Mutations in a helical minibinder against a polyketide cyclase family protein

The target was a Propionibacteriaceae protein of the polyketide cyclase / dehydrase and lipid transport family, or possibly one domain of it. Its binding site combined a largely hydrophobic helical surface with neighboring strands and loops.

Target sequence: MYRLSVDVWSPASPEQIWDVLLDWRGQHRWIPFTSVEVVEGTGYDVGDRVLAVSRPGPGRRQRGLVDRMRLTRVIPGHLLEVEHLGPQFRGRGEFKLVVAEGPSCTGTTIRCTEDVTGPLLVVRAAALAGPVVRPLLARSLRTLSEVALRSSTPGAAGRAS

Starting binder sequence: MANQGHAVMPFTMMLIKKGKKRLKRLEARAEAGEGTEALLQEIEELKEDIKQSEEIVDHYLNN

Predicted starting complex, target first:
């Protein structure tokens, strides 16, 4: 098993971030070239299944990642845990949202943790990729924060919560 | 995170190549008469790990 964890602070509230995080069809807003569908259930409950397909860029014939997920813990505004069922990645993913003071205001620490399991060569590859993956994941979490803040602009705030 | 997985695939391909080279060396040792139970088990485990890792890469390349 290989574990990777990244924290990003956001001035958005846990609820603002949660609304974006659980908007599966809108995930492309913070992870480009990614299509996400709820394939069993509502996408908000333990046991529900979610399918993500991610491509490295635009086009019909590019390489793709398929990530089959099952929700294993859902604590609104606080914790989302999934199991990765393959085929490329098996293991566990987690988003944790904790109220935290920042430089300008009280906001939220967004913690993303990925536990990678599978063939030993794949687990070792994930560990070697860590220095590349960490900054990419941190960028994605910063974009998640930006999307959450956009959804809370004065014209949007009364509708989003 | 699906987007981050794209970075893992080149390392997986590299480790498969290195694993195949190691497998050839282990098999040569077994053929030369150094085939202990431990060596033969290591060969079988490495073969299975390479096979499963190649299936993952193939899924990525053909998806």
């Amino acid at each position: 098993m290989y574990r990777l964890s990244v924290d990003v602070w956001s001035p958005a509230s846990p609820e603002q971030i949660w609304d974006v995080l659980l908007d599966w069809r809108g995930q492309h807003r913070w992870i480009p070239f990614t299509s996400v569908e709820v394939v069993e259930g509502t996408g908000y409950d333990v046991g529900d299944r979610v399918l993500a397909v991610s491509r490295p860029g635009p086009g019909r014939r590019q390489r793709g990642l398929v990530d089959r997920m099952r929700l294993t813990r859902v604590i609104p505004g606080h914790l989302l845990e999934v199991e990765h069922l393959g085929p490329q990645f098996r293991g566990r993913g987690e988003f944790k949202l904790v109220v935290a003071e920042g430089p300008s205001c009280t906001g939220t620490t967004i913690r993303c943790t990925e536990d990678v399991t599978g063939p030993l060569l794949v687990v070792r590859a994930a560990a070697l990729a860590g220095p590349v993956v960490r900054p990419l994941l941190a960028r994605s979490l910063r974009t998640l924060s930006e999307v959450a803040l956009r959804s809370s602009t004065p014209g949007a705030a009364g509708r989003a919560s | 995170m699906a987007n981050q997985g794209h970075a893992v695939m080149p390392f997986t391909m590299m480790l498969i190549k290195k694993g195949k080279k190691r497998l050839k060396r282990l098999e040569a040792r077994a053929e030369a008469g150094e085939g202990t139970e431990a060596l033969l088990q290591e060969i079988e485990e490495l073969k299975e790990d390479i096979k499963q890792s190649e299936e993952i890469v193939d899924h990525y390349l053909n998806n």

The 63-residue binder met this site with two helices. Each variant was compared with its parent, the best design up to that point. All structures and changes in binding described here were predicted by computation, not measured.

The first variant combined F11P and I50Y. Binder Phe11, in the first helix, had rested on target Ala125, Leu128 and Ala129, while Ile50, in the second, grazed target Leu121. The pair was predicted to reduce affinity greatly. Tyr50 packed against target Leu121, but Pro11 kept only Ala125, and the binder shifted, its Val8 and Met9 leaving target Phe89. Proline may have distorted the helix, though neither mutation was tested alone.

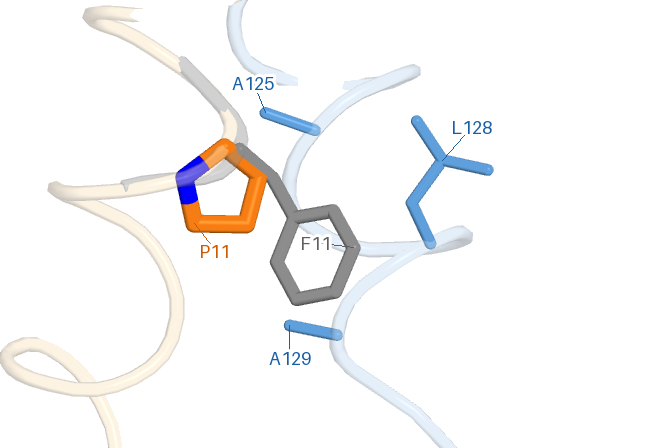
F11P is shown with the old side chain gray, the new one orange, and target Ala125, Leu128 and Ala129 blue. These views use one predicted model apiece and draw its polar contacts as dashes; only those that persist from model to model count as bonds in the text.

L15M and D49W came together. Binder Leu15 had contacted target Leu121, Arg124, Ala125 and Leu128, while Asp49 lay against target Pro119 and hydrogen-bonded to the backbone of Leu120 and Leu121. Next to the parent, this variant was predicted to bind far worse, and it could not be placed reliably. Aspartate suits the exposed backbone amides at the start of a helix, so losing that cap was a plausible cause.

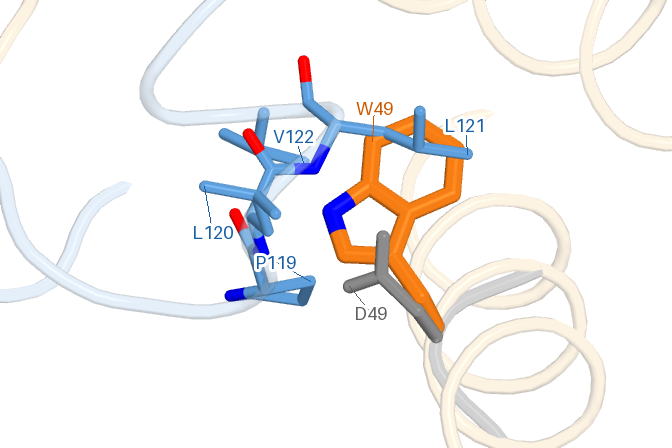
D49W is overlaid on the parent's pose beside target Pro119, Leu120, Leu121 and Val122.

F11L and T12I changed neighbors in the binder's first helix, where Phe11 had covered target Ala125, Leu128 and Ala129 and Thr12 just reached target Val122 and Ala125. The mutations rendered the modelled binder less potent. Leu11 kept the ring's partners and Ile12 packed more fully, but binder Met9 moved from target Phe89 to Leu65. Extra bulk at position 12 may have disturbed the nearby fit.

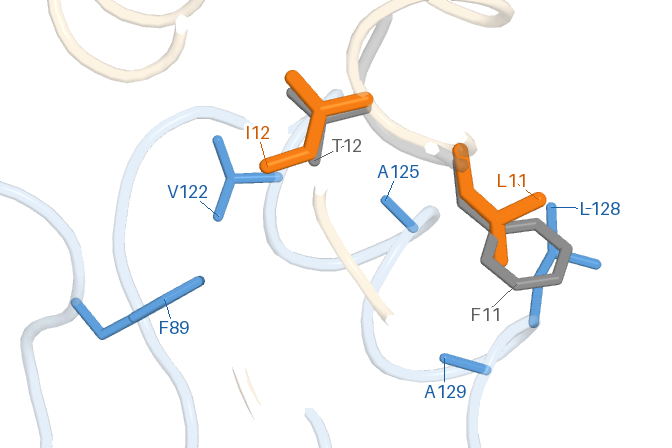
F11L and T12I are shown with target Phe89, Val122, Ala125, Leu128 and Ala129.

The binder's second helix was altered by I56E, where isoleucine had sat against target Gln88 and Pro119. Its predicted grip loosened. Glu56 formed a salt bridge with target Arg90 and touched Pro119 and Val122, but the cost of partly burying a charge probably outweighed the new pairing.

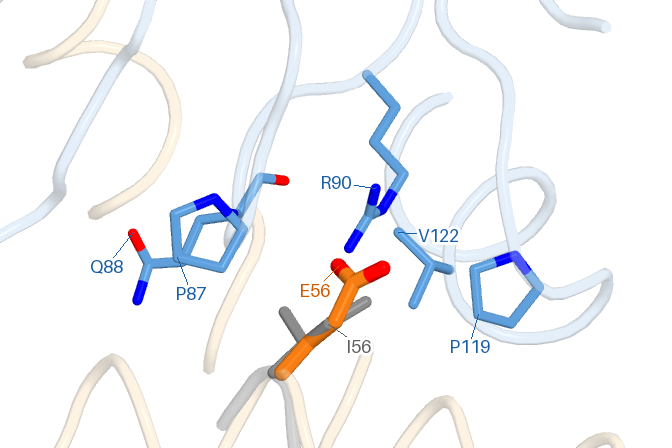
I56E is shown among target Pro87, Gln88, Arg90, Pro119 and Val122.

I56R placed the opposite charge at the same contact with target Gln88 and Pro119. Compared with the parent, it was predicted to reduce affinity sharply, and no dependable bound structure emerged. A long cation near target Arg90 was presumably unfavorable, and together the two substitutions suggested a preference for a nonpolar side chain.

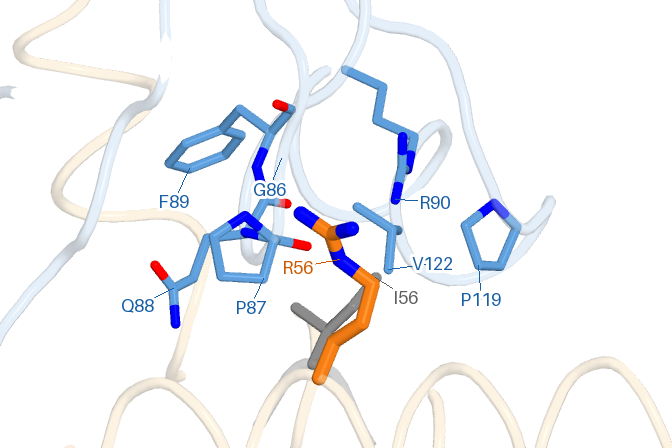
I56R is overlaid on the parent's pose near target Gln88, Phe89, Arg90 and Pro119.

The next variant carried I16F and I56A. Binder Ile16 had only brushed target Leu121, whereas Ile56 leaned on target Gln88 and Pro119. In the prediction it bound far worse than the parent, with its placement uncertain. Alanine may have left a cavity, or phenylalanine may have crowded its surroundings.

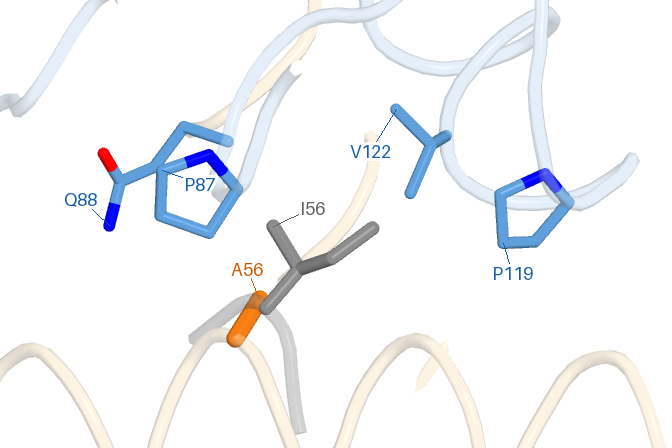
I56A is overlaid on the parent's pose with target Pro87, Gln88, Pro119 and Val122.

S53Q and I56T lay a turn apart on the binder's second helix, where Ser53 had touched target Leu121 and Ile56 target Gln88 and Pro119. They were expected to render the binder much less potent. No trustworthy contacts were available to explain this, though glutamine needs more room than serine, and threonine offers less hydrophobic surface than isoleucine.

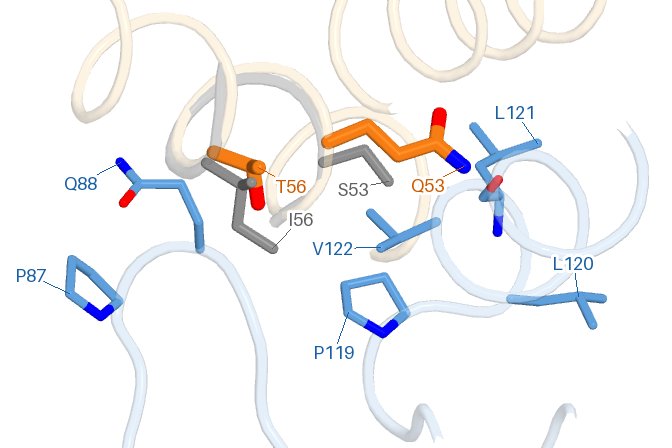
S53Q and I56T are overlaid on the parent's pose beside target Gln88, Pro119, Leu121 and Val122.

L61R altered the end of the binder's second helix, where leucine had scarcely met target Arg63. The computed grip stayed about the same, and the parent was retained. Arg61 made equally little contact, suggesting an exposed position. Elsewhere, binder Asn63 gained target Gly64 and Val66, while binder Gln4 lost target Leu137.

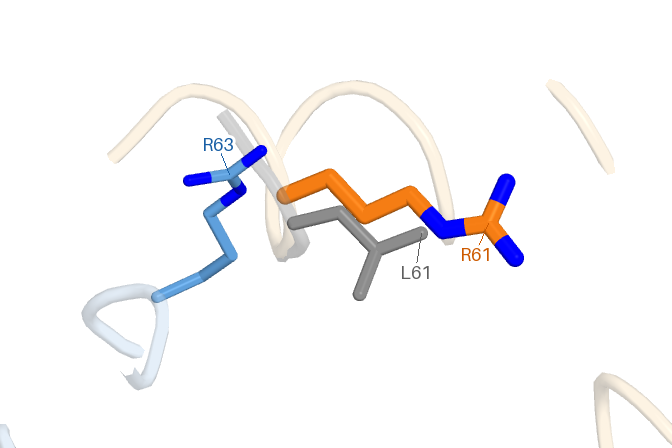
L61R is shown beside target Arg63.

D49S and L61P replaced the binder aspartate bonded to the backbone of target Leu120 and Leu121, and the leucine near target Arg63. Together they were predicted to reduce affinity greatly. Ser49 lost the hydrogen bonds and most of the packing, while Pro61 settled against target Arg63 and Gly64. The missing cap was again a likely cause, although proline could also have strained the helix end.

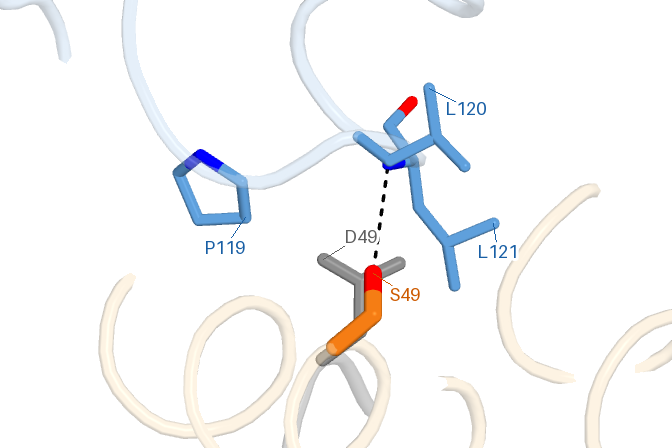
D49S is shown with target Pro119, Leu120 and Leu121.

G5P changed a glycine early in the binder's first helix that had lightly touched target Leu65 and Phe89. Next to the parent, the variant was modelled as binding far worse, and it found no convincing pose. The proline ring may have lacked room or disturbed the adjacent binder His6, which had hydrogen-bonded to target Ser54.

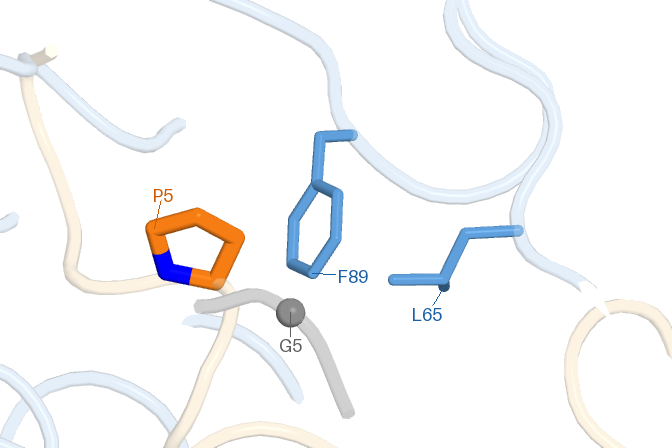
G5P is overlaid on the parent's pose beside target Leu65 and Phe89.

Y60W enlarged an aromatic residue of the binder's second helix that had lain on target Gly64 and Leu65. It rendered the binder more potent in the prediction, and this variant became the parent. Trp60 packed against target Arg63 and Leu65, and its backbone hydrogen-bonded to that of Gly64. Binder His59 gained target Gln88, although binder His6 lost target Arg55. The helix end probably sat better against the target loop.

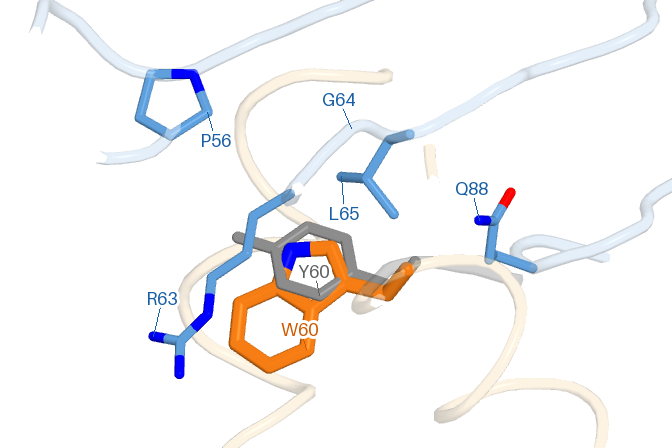
Y60W is shown with target Pro56, Arg63, Gly64, Leu65 and Gln88.

This binder was then altered by T12V and N63D. Its Thr12 had skimmed target Val122 and Ala125, and its terminal Asn63 had made a backbone hydrogen bond to target Arg55. The predicted grip loosened markedly. Val12 packed against both of threonine's neighbors, while Asp63 bonded instead to target Gln62, backbone to backbone. The rearranged terminus may have been costly, but this pair alone could not establish that.

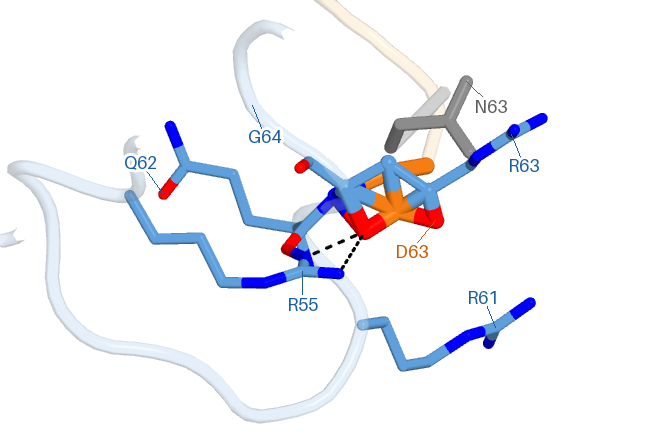
N63D is shown near target Arg55, Arg61, Gln62, Arg63 and Gly64.

H59S was combined with the reversion W60Y. Binder His59 had contacted target Pro87 and Gln88, and Trp60 target Arg63, Gly64 and Leu65. The pair was predicted to enhance affinity and was carried forward. Ser59 kept target Pro87 and hydrogen-bonded to Gln88, Tyr60 spanned target Arg63, Gly64, Leu65 and Gln88, and binder Asn63 bonded to the backbone of target Gly64. Binder His6 also regained target Arg55, though binder Met1 lost contacts. The small polar serine likely let the helix end settle closer.

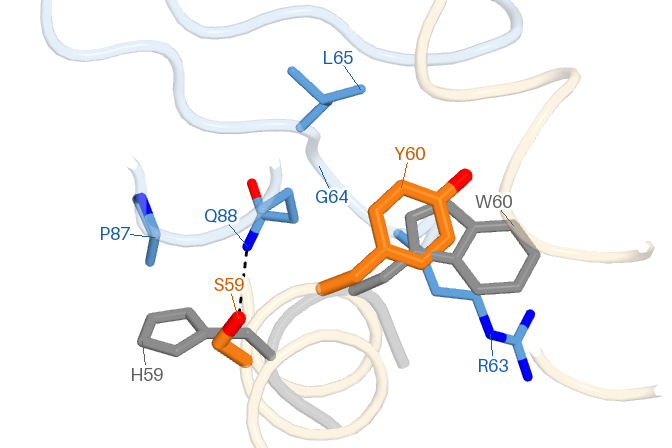
H59S and W60Y are shown with target Arg63, Gly64, Leu65, Pro87 and Gln88.

L15Y replaced the binder leucine nestled among target Leu121, Arg124, Ala125 and Leu128. Next to the new parent, the variant was predicted to bind far worse, and its position on the target was unresolved. This patch probably fitted a compact aliphatic side chain better than a long, rigid ring with a polar tip.

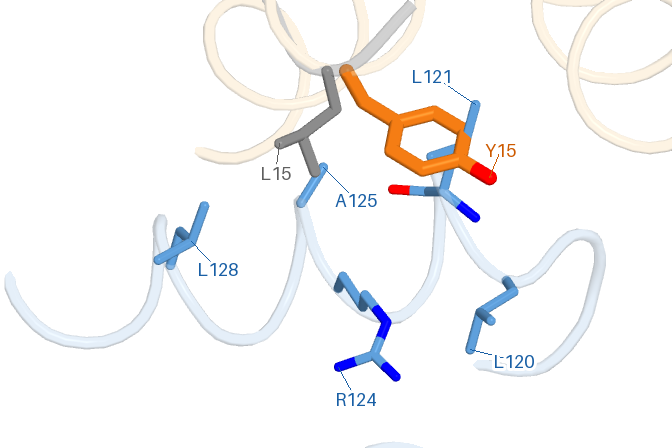
L15Y is overlaid on the parent's pose among target Leu120, Leu121, Arg124, Ala125 and Leu128.

F11L was tried alone, at the binder's contact with target Ala125, Leu128 and Ala129. It left the modelled binder about equally potent and was not kept. Leu11 held all three partners, so an aromatic ring appeared unnecessary. This pointed toward T12I in the earlier loss with F11L, although the parents differed.

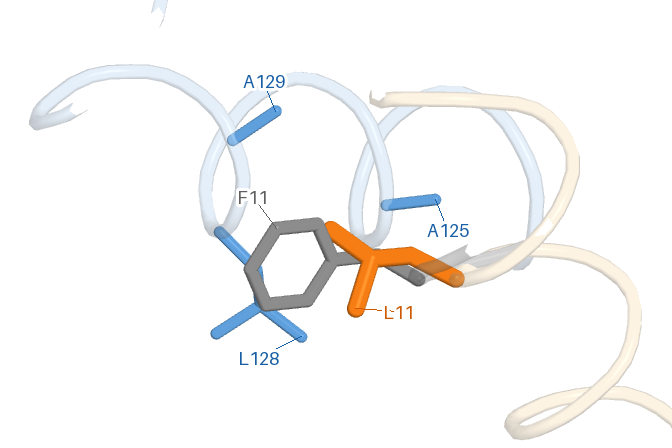
F11L is shown against target Ala125, Leu128 and Ala129.

V8F and I56N altered both binder helices. Val8 had rested on target Ala125 and Ala126, and Ile56 on target Gln88 and Pro119. The computed grip became much looser. Phe8 lay on target Ala126 and Ala129, while Asn56 bonded to the backbone of target Gln88 and exchanged Pro119 for Val122. As with glutamate, a polar bond may have been a poor substitute for isoleucine's packing, though the bulk of Phe8 could also have mattered.

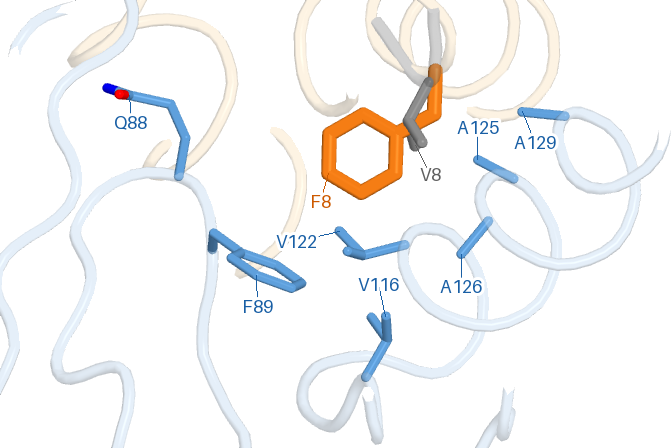
V8F is shown near target Phe89, Val122, Ala125, Ala126 and Ala129.

D49S and Y60S put two serines in the binder's second helix. Asp49 had capped the target helix at Leu120 and Leu121, and Tyr60 had covered target Arg63, Gly64, Leu65 and Gln88. The mutations were predicted to reduce affinity severely, leaving no reliable model of the complex. Shortening both side chains plausibly removed two separate anchors.

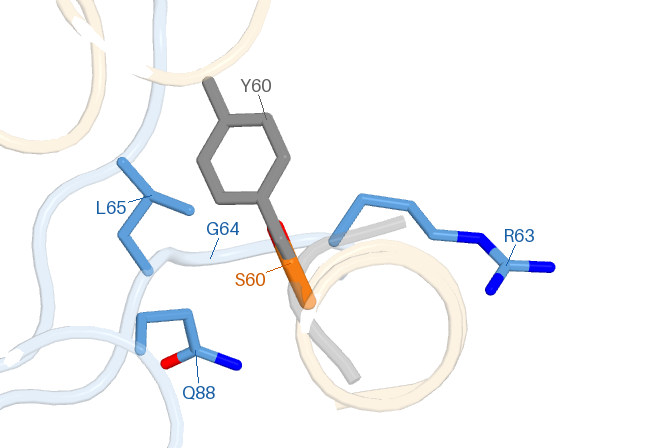
Y60S is overlaid on the parent's pose with target Arg63, Gly64, Leu65 and Gln88.

T12V alone swapped a hydroxyl for a methyl where the binder had grazed target Val122 and Ala125. The variant was predicted to bind about as well as the parent, which was retained. Val12 packed against both residues, and binder Gln4 gained a hydrogen bond to target Ser140, without evident benefit. N63D thus became the likelier cause of the earlier loss with T12V, albeit on another parent.

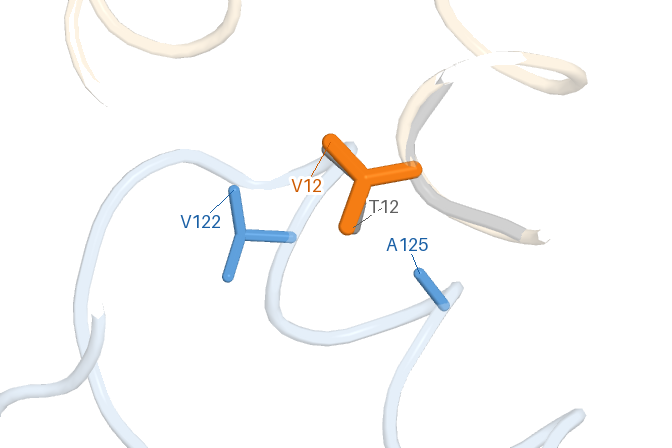
T12V is shown beside target Val122 and Ala125.

Q4I and F11A changed the binder's first helix, where Gln4 had touched target Glu114 and Val133, and Phe11 target Ala125, Leu128 and Ala129. The pair was expected to leave the binder about equally potent and was not adopted. Ile4 kept only target Val133 and Ala11 only target Ala125, while binder Leu15 lost target Leu121 and Leu128. The contacts did not explain why these losses were tolerated.

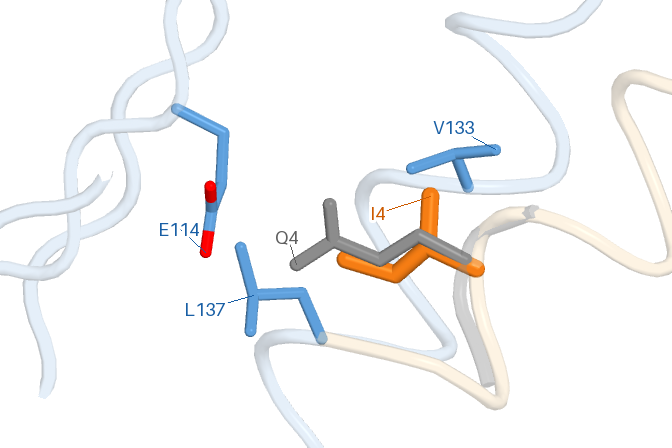
Q4I is shown with target Glu114, Val133 and Leu137.

The best design was the one produced by H59S and W60Y. Because Tyr60 had been restored, it differed from the starting binder only by H59S, which therefore accounted for its better predicted binding. Its modelled interface was a confident one.

Final binder sequence: MANQGHAVMPFTMMLIKKGKKRLKRLEARAEAGEGTEALLQEIEELKEDIKQSEEIVDSYLNN

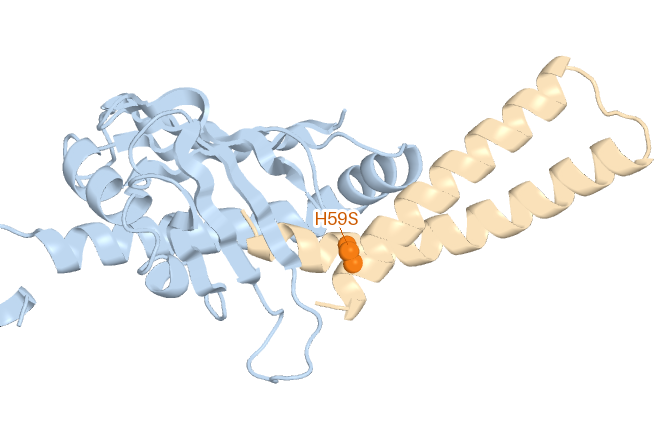
The final complex is shown with the target pale blue, the binder pale orange and the H59S side chain as orange spheres.

Along the target's helical surface, the predictions favored a binder with leucine at position 15, aspartate at 49 to cap the backbone of target Leu120 and Leu121, and nonpolar isoleucine at 56 against target Gln88 and Pro119. The case for Asp49 rested on paired mutations. At the target's loops, they favored a small hydrogen-bonding serine at binder position 59 and an aromatic ring at 60. Tryptophan surpassed tyrosine there beside His59, but was never tested with Ser59.

Binder positions 11, 12 and 61 were more permissive, accepting leucine, valine and arginine respectively. The predictions disfavored charge at binder position 56, tyrosine at 15 and proline at 5. Less directly, paired mutations argued against proline at 11 or 61, added bulk at 8 or 12, small or polar residues at 56, and aspartate at 63.